# Designing a minibinder against an archaeal F420 reductase

The target is NADPH-dependent F420 reductase from Archaea.

Target sequence: MIKSLRIALVGGTGHQGPGLALRWALAGHEVFIGSRRAEKAERVAGELSEALRPIGVQYEFGHGVNPDVVAKADVIVFTIPFGGVRATCEGLRDQIRPGAVVVSPVVPMRKADFGLIADLPEEGSAAELIAALLPQAKVVGAFHTVSAGLLKDIPKPIEGDVVVCGDDEEAKRLVMGLVEDIPNLRPLDGGPLAYSRVLEALTPLLITMGKRLGNPNLGIKFI

Starting binder: MSSDSREARELVREALRFARRFRRFIREITDPEYRREAQRLLRKLERAIERLRRNPNEDNGEAVGVVIYRMRVLFQRYKRSRRRRRRR

The two are predicted to dock like this:
Amino acid sequence: MIKSLRIALVGGTGHQGPGLALRWALAGHEVFIGSRRAEKAERVAGELSEALRPIGVQYEFGHGVNPDVVAKADVIVFTIPFGGVRATCEGLRDQIRPGAVVVSPVVPMRKADFGLIADLPEEGSAAELIAALLPQAKVVGAFHTVSAGLLKDIPKPIEGDVVVCGDDEEAKRLVMGLVEDIPNLRPLDGGPLAYSRVLEALTPLLITMGKRLGNPNLGIKFI
Amino acid sequence: MSSDSREARELVREALRFARRFRRFIREITDPEYRREAQRLLRKLERAIERLRRNPNEDNGEAVGVVIYRMRVLFQRYKRSRRRRRRR
């Protein structure tokens, strides 16, 4: 059987969520747009469905408040800023079932005079903080280095690598499959969850370099 | 001729080349569910190409691209399913 997943995007109405939603919808997954506000989730889900109609895709995104969409999902993606991680984990703890796969593209960063720089938490990484707050979940770090703009630019393939870090091998393989569901992205096994800190630190560098070089879509590729 | 028509003809050529490669891939598929889906997507690509040929516009070009997107996803999933069987 050709595999289809139920994917919840926590905070999926923001900067990062819409592009991933479109890509996984095109790959045949059932995607749910989560928000703190039900009306916003519904509006954005409708906008994404309408964006697909002219290009020949009839698709309806699921939507709801974050606890509702998370309860339905095989895979939960935290498309939220770092500042919201603690409150989000606390608010969703009871809806995230034991063994659920939680994907963290979360990047802790702060402004400096020269641009953006990593601002990693005491736990080592946002991914490790999420794992500490949700010990029942299988946390996987991924998608830190893929431009939100390129993700939205469907149907174009995206050249680049996505390093996938996690302590559960089966959860990592599942997320590596989600990377491959975006044509031309190559998943690489980055090892244990702790290595997520490296990828989280790369994102502010890519953004800062992108501004200097006039390329907002910088990514990474290993040779 | 207009730049839209030139771009559409180039995309049609590229999509037809992709269709030929994908047709060869279909012959290699041993799983019936994958083969049925691959054949369905190829027919959908052929229809999208014809619409683009008749009405060269950005939406019809993107529609061709969307079908190719799904075909590439299916290809990768089939390859993953074959790698897992060999590792067992």
């Amino acid at each position: 059987m050709i595999k289809s997943l139920r994917i919840a995007l926590v905070g999926g109405t923001g900067h990062q969520g819409p592009g991933l939603a479109l890509r996984w919808a095109l790959a045949g997954h059932e995607v749910f747009i989560g928000s703190r506000r039900a009306e916003k989730a519904e509006r954005v889900a409708g906008e994404l469905s309408e964006a697909l109609r002219p290009i020949g895709v009839q698709y309806e995104f699921g939507h709801g408040v974050n606890p509702d969409v998370v309860a339905k999902a095989d895979v939960i993606v935290f498309t939220i800023p770092f500042g919201g991680v603690r409150a989000t984990c606390e608010g969703l703890r009871d809806q995230i079932r034991p063994g659920a796969v939680v994907v963290s593209p979360v990047v802790p960063m702060r402004k400096a005079d020269f641009g953006l720089i990593a601002d990693l938490p005491e736990e080592g990484s946002a991914a490790e903080l999420i794992a500490a707050l949700l010990p029942q979940a299988k946390v996987v770090g991924a998608f830190h280095t893929v431009s939100a703009g390129l993700l939205k630019d469907i149907p174009k393939p995206i050249e680049g690598d996505v390093v996938v870090c996690g302590d559960d091998e089966e959860a990592k393989r599942l997320v590596m499959g989600l990377v491959e569901d975006i044509p031309n992205l190559r998943p690489l096994d980055g090892g244990p969850l702790a290595y997520s800190r490296v990828l989280e630190a790369l994102t502010p560098l890519l953004i800062t370099m992108g501004k200097r070089l006039g390329n907002p879509n910088l990514g990474i590729k290993f040779i | 001729m207009s730049s839209d028509s030139r771009e559409a003809r180039e995309l049609v050529r590229e999509a037809l080349r992709f269709a030929r490669r994908f047709r060869r891939f279909i012959r290699e598929i041993t799983d019936p569910e994958y083969r049925r889906e691959a054949q369905r997507l190829l027919r959908k690509l052929e229809r999208a190409i014809e619409r683009l040929r008749r009405n060269p516009n950005e939406d019809n070009g993107e529609a061709v691209g969307v079908v190719i997107y799904r075909m590439r996803v299916l290809f990768q999933r089939y390859k993953r399913s074959r790698r897992r069987r060999r590792r067992r």

Every structure and every effect on binding described here comes from computation, not from experiment.

## The binder's helix 3 and neighbouring helix 2

Round 1. A colleague thinks that E to Q at position 33 with V to A at position 73 weakens binding relative to the template, our best binder so far. Do you agree?

Result: Yes, predicted binding is far weaker, so the starting design stays. Binder V73 rests against target A27, D181 and P183, whereas alanine reaches only A27. Q33 gains a backbone hydrogen bond to target M1 but leaves I2. Lost packing at 73 is a plausible cause, though neither edit is tested alone.

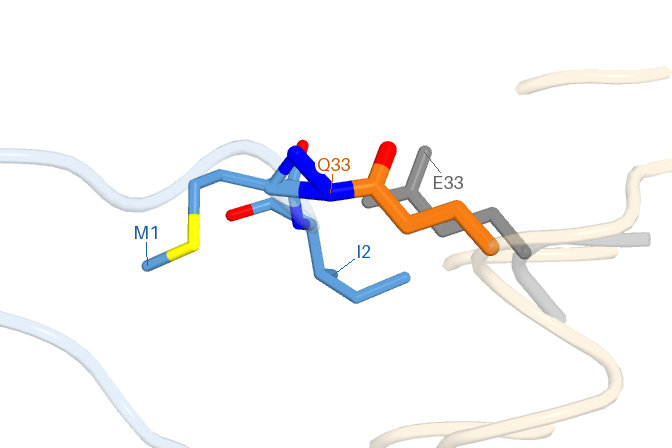
E to Q at position 33 near target M1 and I2, with the old side chain gray, the new one orange and target residues blue. In every panel, a dashed line is a polar contact in that particular model; the description keeps to bonds found in a majority of the models.

Round 2. If we swap in E to I at position 33 and V to G at position 73, does the binder hold on any differently?

Result: Yes, it is predicted to lose much of its hold, and we keep the template. The binder cannot be placed reliably, so its contacts are unknown. Glycine removes valine's packing surface and tends to destabilize helices, which may contribute.

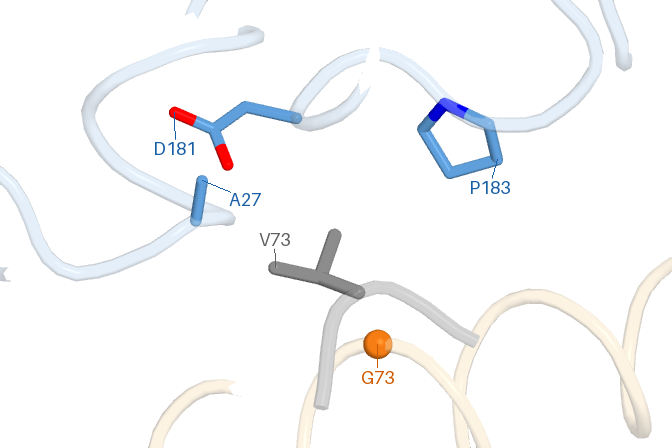
V to G at position 73, with target A27, D181 and P183.

Round 3. Should we expect Q to R at position 76 and R to E at position 84 to boost binding?

Result: Yes, a boost is predicted, and both edits enter the template. Binder Q76 only grazes target E180, while arginine lies against it and hydrogen-bonds to the backbone of E180, I182 and L185. Its long reach and hydrogen-bond donors probably suit the carbonyls there. Position 84 makes no lasting contact either way, although its charge reversal could matter.

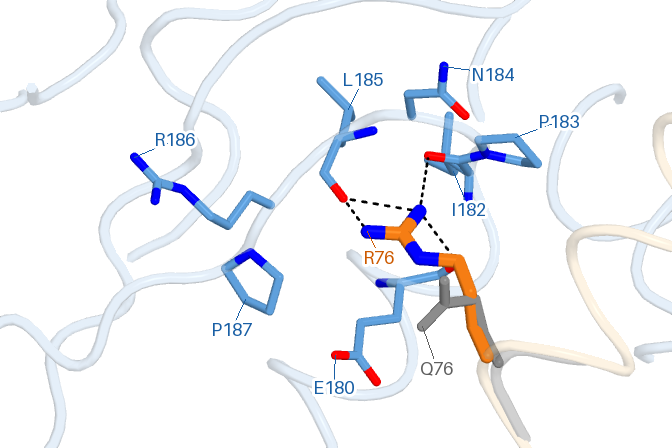
Q to R at position 76, with target E180, I182 and L185.

Round 4. Does A to I at position 63 with R to L at position 80 disrupt association with the target?

Result: Yes, modelled association is severely disrupted, and both edits are dropped. No dependable bound structure emerges. Leucine cannot form the salt bridges that binder R80 makes with target E180 and D181, though extra bulk at 63, beside target I55, could also hurt.

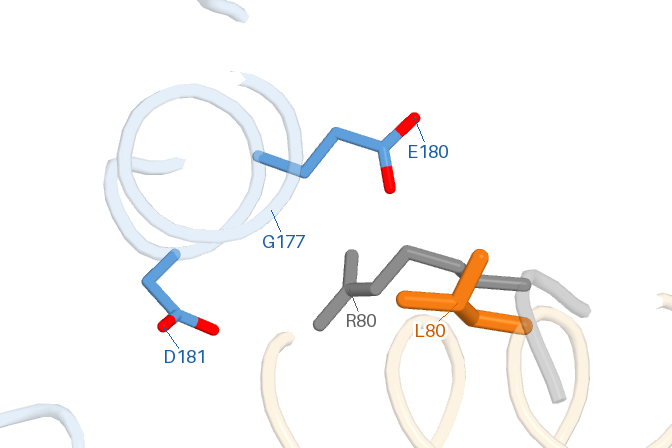
R to L at position 80, with target G177, E180 and D181.

## From the target's P155 loop to its acidic patch

Round 5. What consequence do E to K at position 62 and G to M at position 65 have for binding?

Result: Predicted binding becomes stronger, and both edits are carried forward. Binder K62 packs against target I55 and P155, as glutamate does. Where glycine hardly reaches target P155, methionine covers both P155 and K156. A flexible nonpolar side chain may fill spare room and steady the helix, but the credit belongs to the pair.

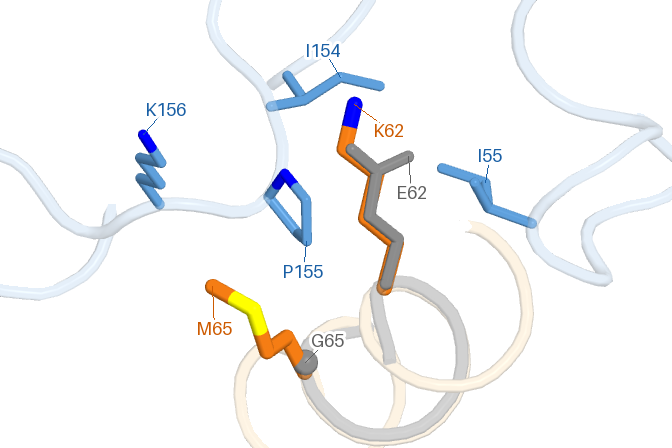
E to K at position 62 and G to M at position 65, with target I55, P155 and K156.

Round 6. Would you side with a colleague who expects poorer binding from R to Y at position 76 and R to P at position 80?

Result: Yes, computed binding is far poorer, and the template stands. Tyrosine loses the backbone hydrogen bonds to target E180 and L185, and proline loses the salt bridges to E180 and D181. Binder R83 also lets go of target E180, perhaps because proline distorts the helix.

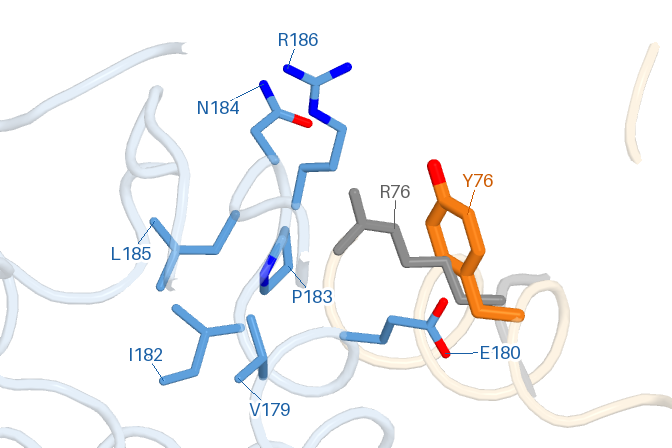
R to Y at position 76, with target E180 and L185.

Round 7. With A to R at position 63 and R to Q at position 77, does the binder's hold change?

Result: Not really; the prediction is about the same, and neither edit is kept. Binder Q77 retains a hydrogen bond to the backbone of target A27 but gives up the H29 hydrogen bond and the D181 salt bridge. Meanwhile, binder R63 bonds to the backbone of target P54 and lies along I55 and G56. The gains may offset the losses.

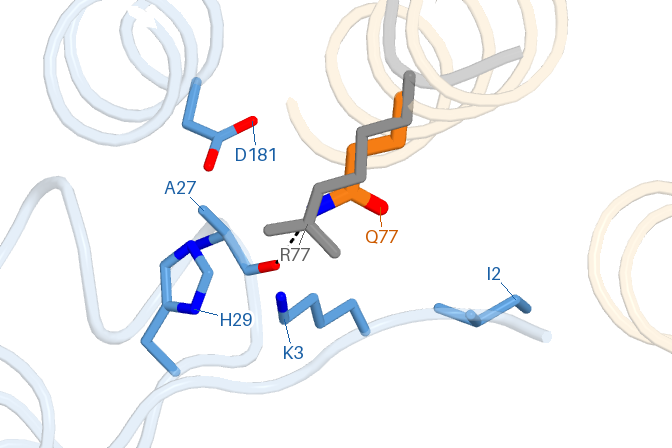
R to Q at position 77, with target A27, H29 and D181.

Round 8. Is a boost likely from E to F at position 33 and R to Y at position 76?

Result: No, expect a decline, which leaves the template unchanged. Phenylalanine cannot make binder E33's hydrogen bond to the backbone of target M1. Tyrosine again merely brushes target E180 and loses the backbone bonds, suggesting that a rigid ring cannot stand in for arginine here.

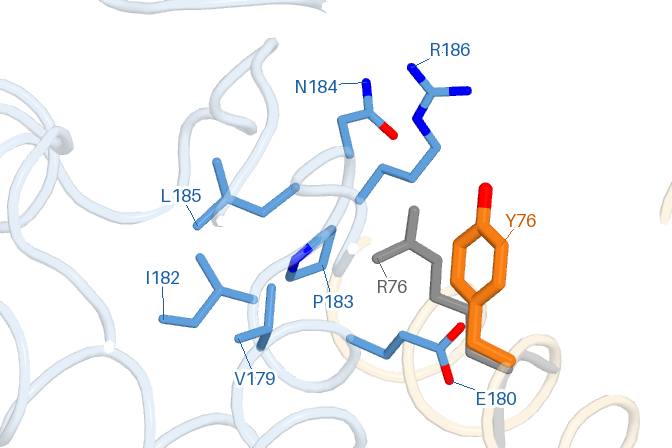
R to Y at position 76, beside target E180, I182 and L185.

## The middle of the interface, around target L26 and P183

Round 9. Do E to K at position 33 and Y to W at position 69 disrupt association?

Result: Yes, the predicted disruption is large, and we discard both. Binder Y69 hydrogen-bonds to the backbone of target R23 and D181. Tryptophan packs broadly but loses those bonds and the contact with target P155, while K33 touches target M1 without bonding to it. Extra ring surface seems a poor substitute for a well-placed hydroxyl.

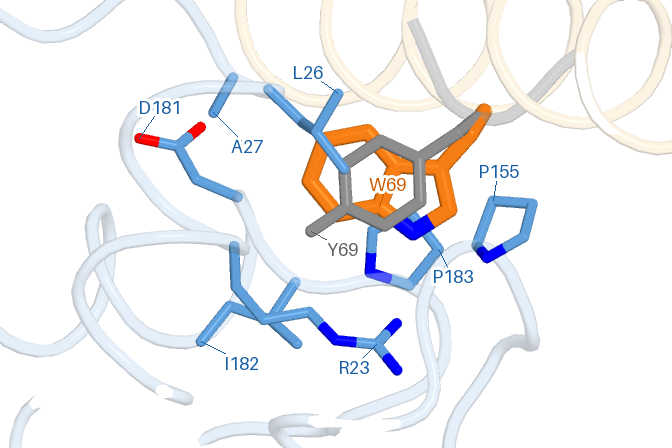
Y to W at position 69, with target R23, L26, D181 and P183.

Round 10. What happens to binding with K to R at position 62 and R to I at position 70?

Result: Modelled binding becomes weaker, so the template remains. Binder R62 keeps target I55 but loses P155, and binder M65 also comes off that loop. Isoleucine has no side-chain donor to replace R70's hydrogen bond to the backbone of target L26. Either loss could explain the decline.

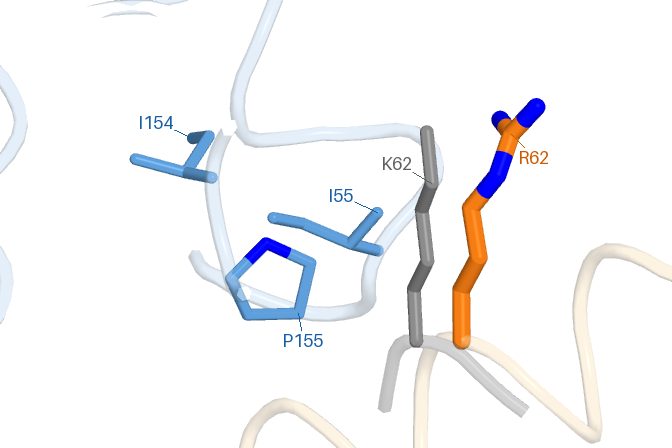
K to R at position 62, with target I55 and P155.

Round 11. Our colleague suspects that K to N at position 44 with R to E at position 72 weakens binding. What is your opinion?

Result: Binding is instead predicted to be stronger, and both edits join the template. The contacts do not explain why: position 44 has no stable target contact, and position 72 rests on target P183 before and after. Both edits reduce the positive charge of an arginine-rich binder, so an electrostatic effect is possible.

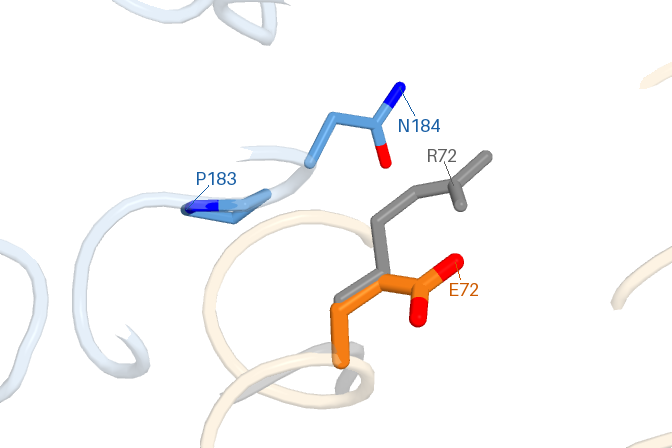
R to E at position 72, with target P183 and N184.

Round 12. If we introduce V to I at position 66 and V to A at position 73, does the binder grip any differently?

Result: Yes, its computed grip is far weaker, and neither edit stays. Binder I66 keeps target L26, I55 and P155 but loses V57. Alanine again falls short of target D181 and P183. Every pair that shrinks position 73 fares badly, suggesting that valine's bulk matters.

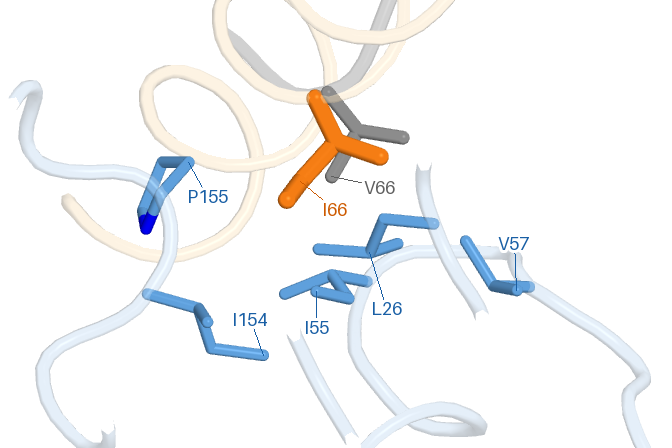
V to I at position 66, with target L26, I55, V57 and P155.

## Along the binder's contact face

Round 13. Should V to H at position 66 and R to D at position 76 improve binding?

Result: No, expect a steep decline; the template holds. The modelled placement is too uncertain to show contacts. Histidine brings polarity to valine's nonpolar site, while aspartate replaces arginine's donors with a negative charge near target E180. Both could be unfavorable.

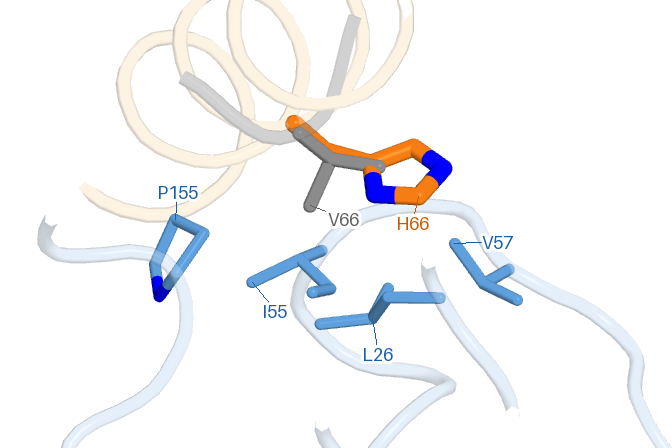
V to H at position 66, with target L26, I55, V57 and P155.

Round 14. Is association disrupted by R to A at position 70 and R to Q at position 80?

Result: Yes, predicted association suffers greatly, and the pair is set aside. Alanine loses the bond to target L26's backbone, and neutral glutamine loses the E180 salt bridge. Binder R76 and R77 also lose backbone bonds to target L185 and I2, respectively, so these arginines may help position one another.

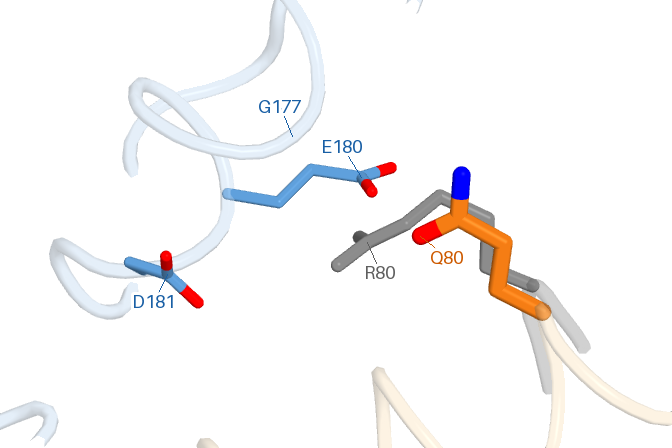
R to Q at position 80, with target G177, E180 and D181.

Round 15. What follows from A to G at position 63 and Y to I at position 69?

Result: Computed binding becomes much weaker, and we retain the template. Position 63 only skims target I55 either way, though glycine may loosen the helix. Isoleucine keeps target P155 and P183 but loses R23, L26 and D181. Like tryptophan, it lacks the hydroxyl that probably anchors tyrosine.

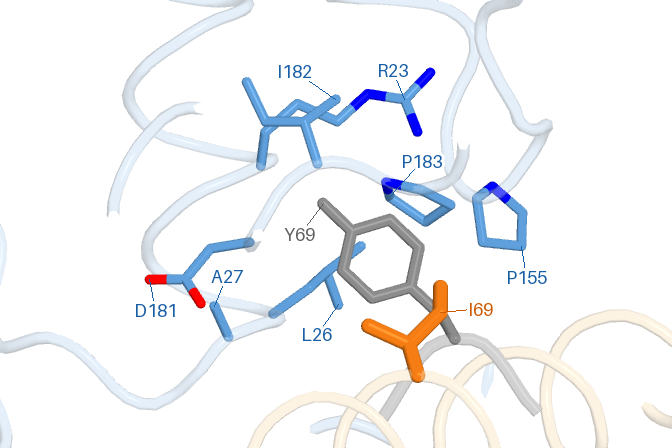
Y to I at position 69, with target R23, P155, D181 and P183.

Round 16. Is it true, as our colleague believes, that M to F at position 65 with R to K at position 70 binds more poorly?

Result: Yes, poorer binding is predicted, and neither edit is adopted. Phenylalanine touches target P155 but misses K156. Lysine preserves the charge at 70 yet loses the backbone bond to target L26, suggesting that arginine's reach and shape count.

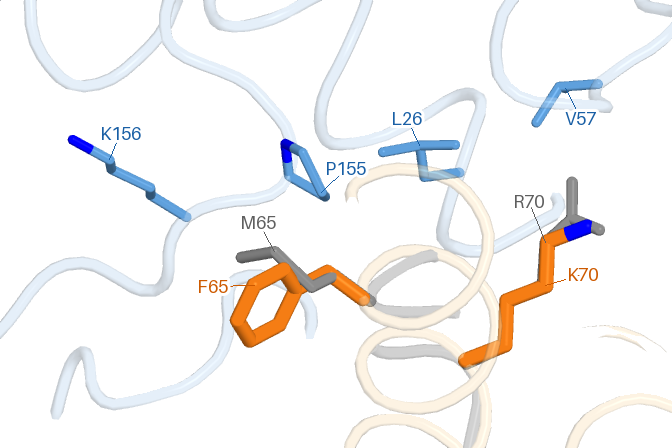
M to F at position 65 and R to K at position 70, with target L26, P155 and K156.

Round 17. Does the binder hold on differently with Y to W at position 34 and R to Y at position 70?

Result: Yes, its predicted hold is far weaker, so the template stays. Tryptophan keeps target I2 and adds M1. Binder Y70 leans on target L26 without the hydrogen bond, and binder V66 loses its contact there. Every replacement for R70 forfeits that bond, a likely cost, although each comes with another edit.

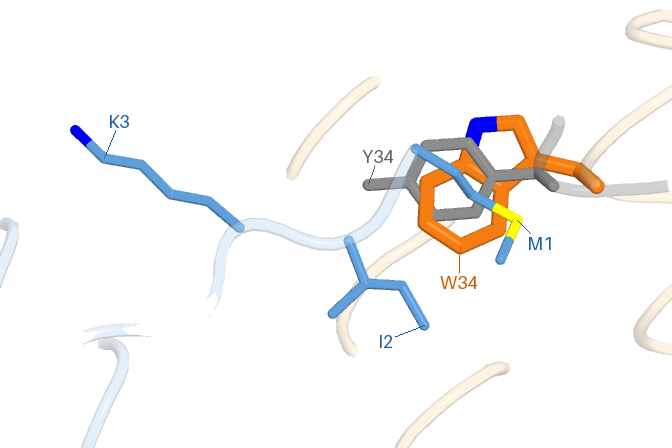
Y to W at position 34, with target M1, I2 and K3.

## The whole interface

The best design is the template from round 11, predicted to bind far better than the start. It carries K to N at position 44, E to K at 62, G to M at 65, R to E at 72, Q to R at 76 and R to E at 84.

Final binder: MSSDSREARELVREALRFARRFRRFIREITDPEYRREAQRLLRNLERAIERLRRNPNEDNGKAVMVVIYRMEVLFRRYKRSRRERRRR

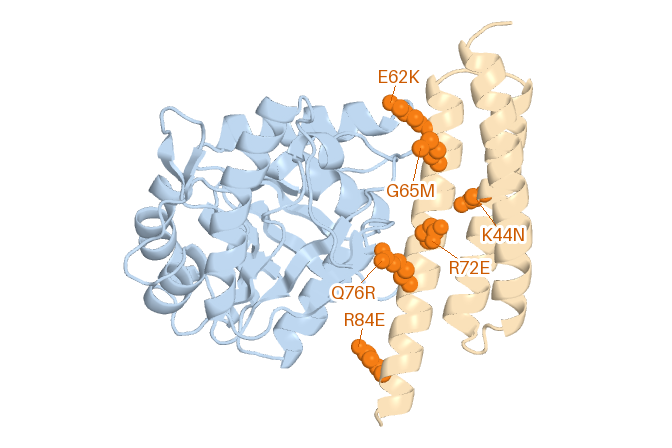
The final complex, with the target pale blue, the binder pale orange and side chains that differ from the start as orange spheres.

So what does this target want? Since all edits come in pairs, preferences at single positions are inferences. The predictions favor an interface carried by binder helix 3, with nonpolar side chains of fitting size: methionine at 65 against target P155 and K156, valine at 66 among L26, I55, V57 and P155, and valine at 73 against A27, D181 and P183.

They also favor side chains that bond to the target's backbone: tyrosine at 69 for R23 and D181, arginine at 70 for L26, and arginine at 76 for E180, I182 and L185. Binder R77, R80 and R83 supply positive charge for target E180 and D181, though glutamine at 77 is tolerated alongside arginine at 63.

The predictions argue against shrinking 73, putting larger or polar residues at 66, removing the charge at 80, or giving up the backbone hydrogen bonds at 69, 70 and 76 for extra packing.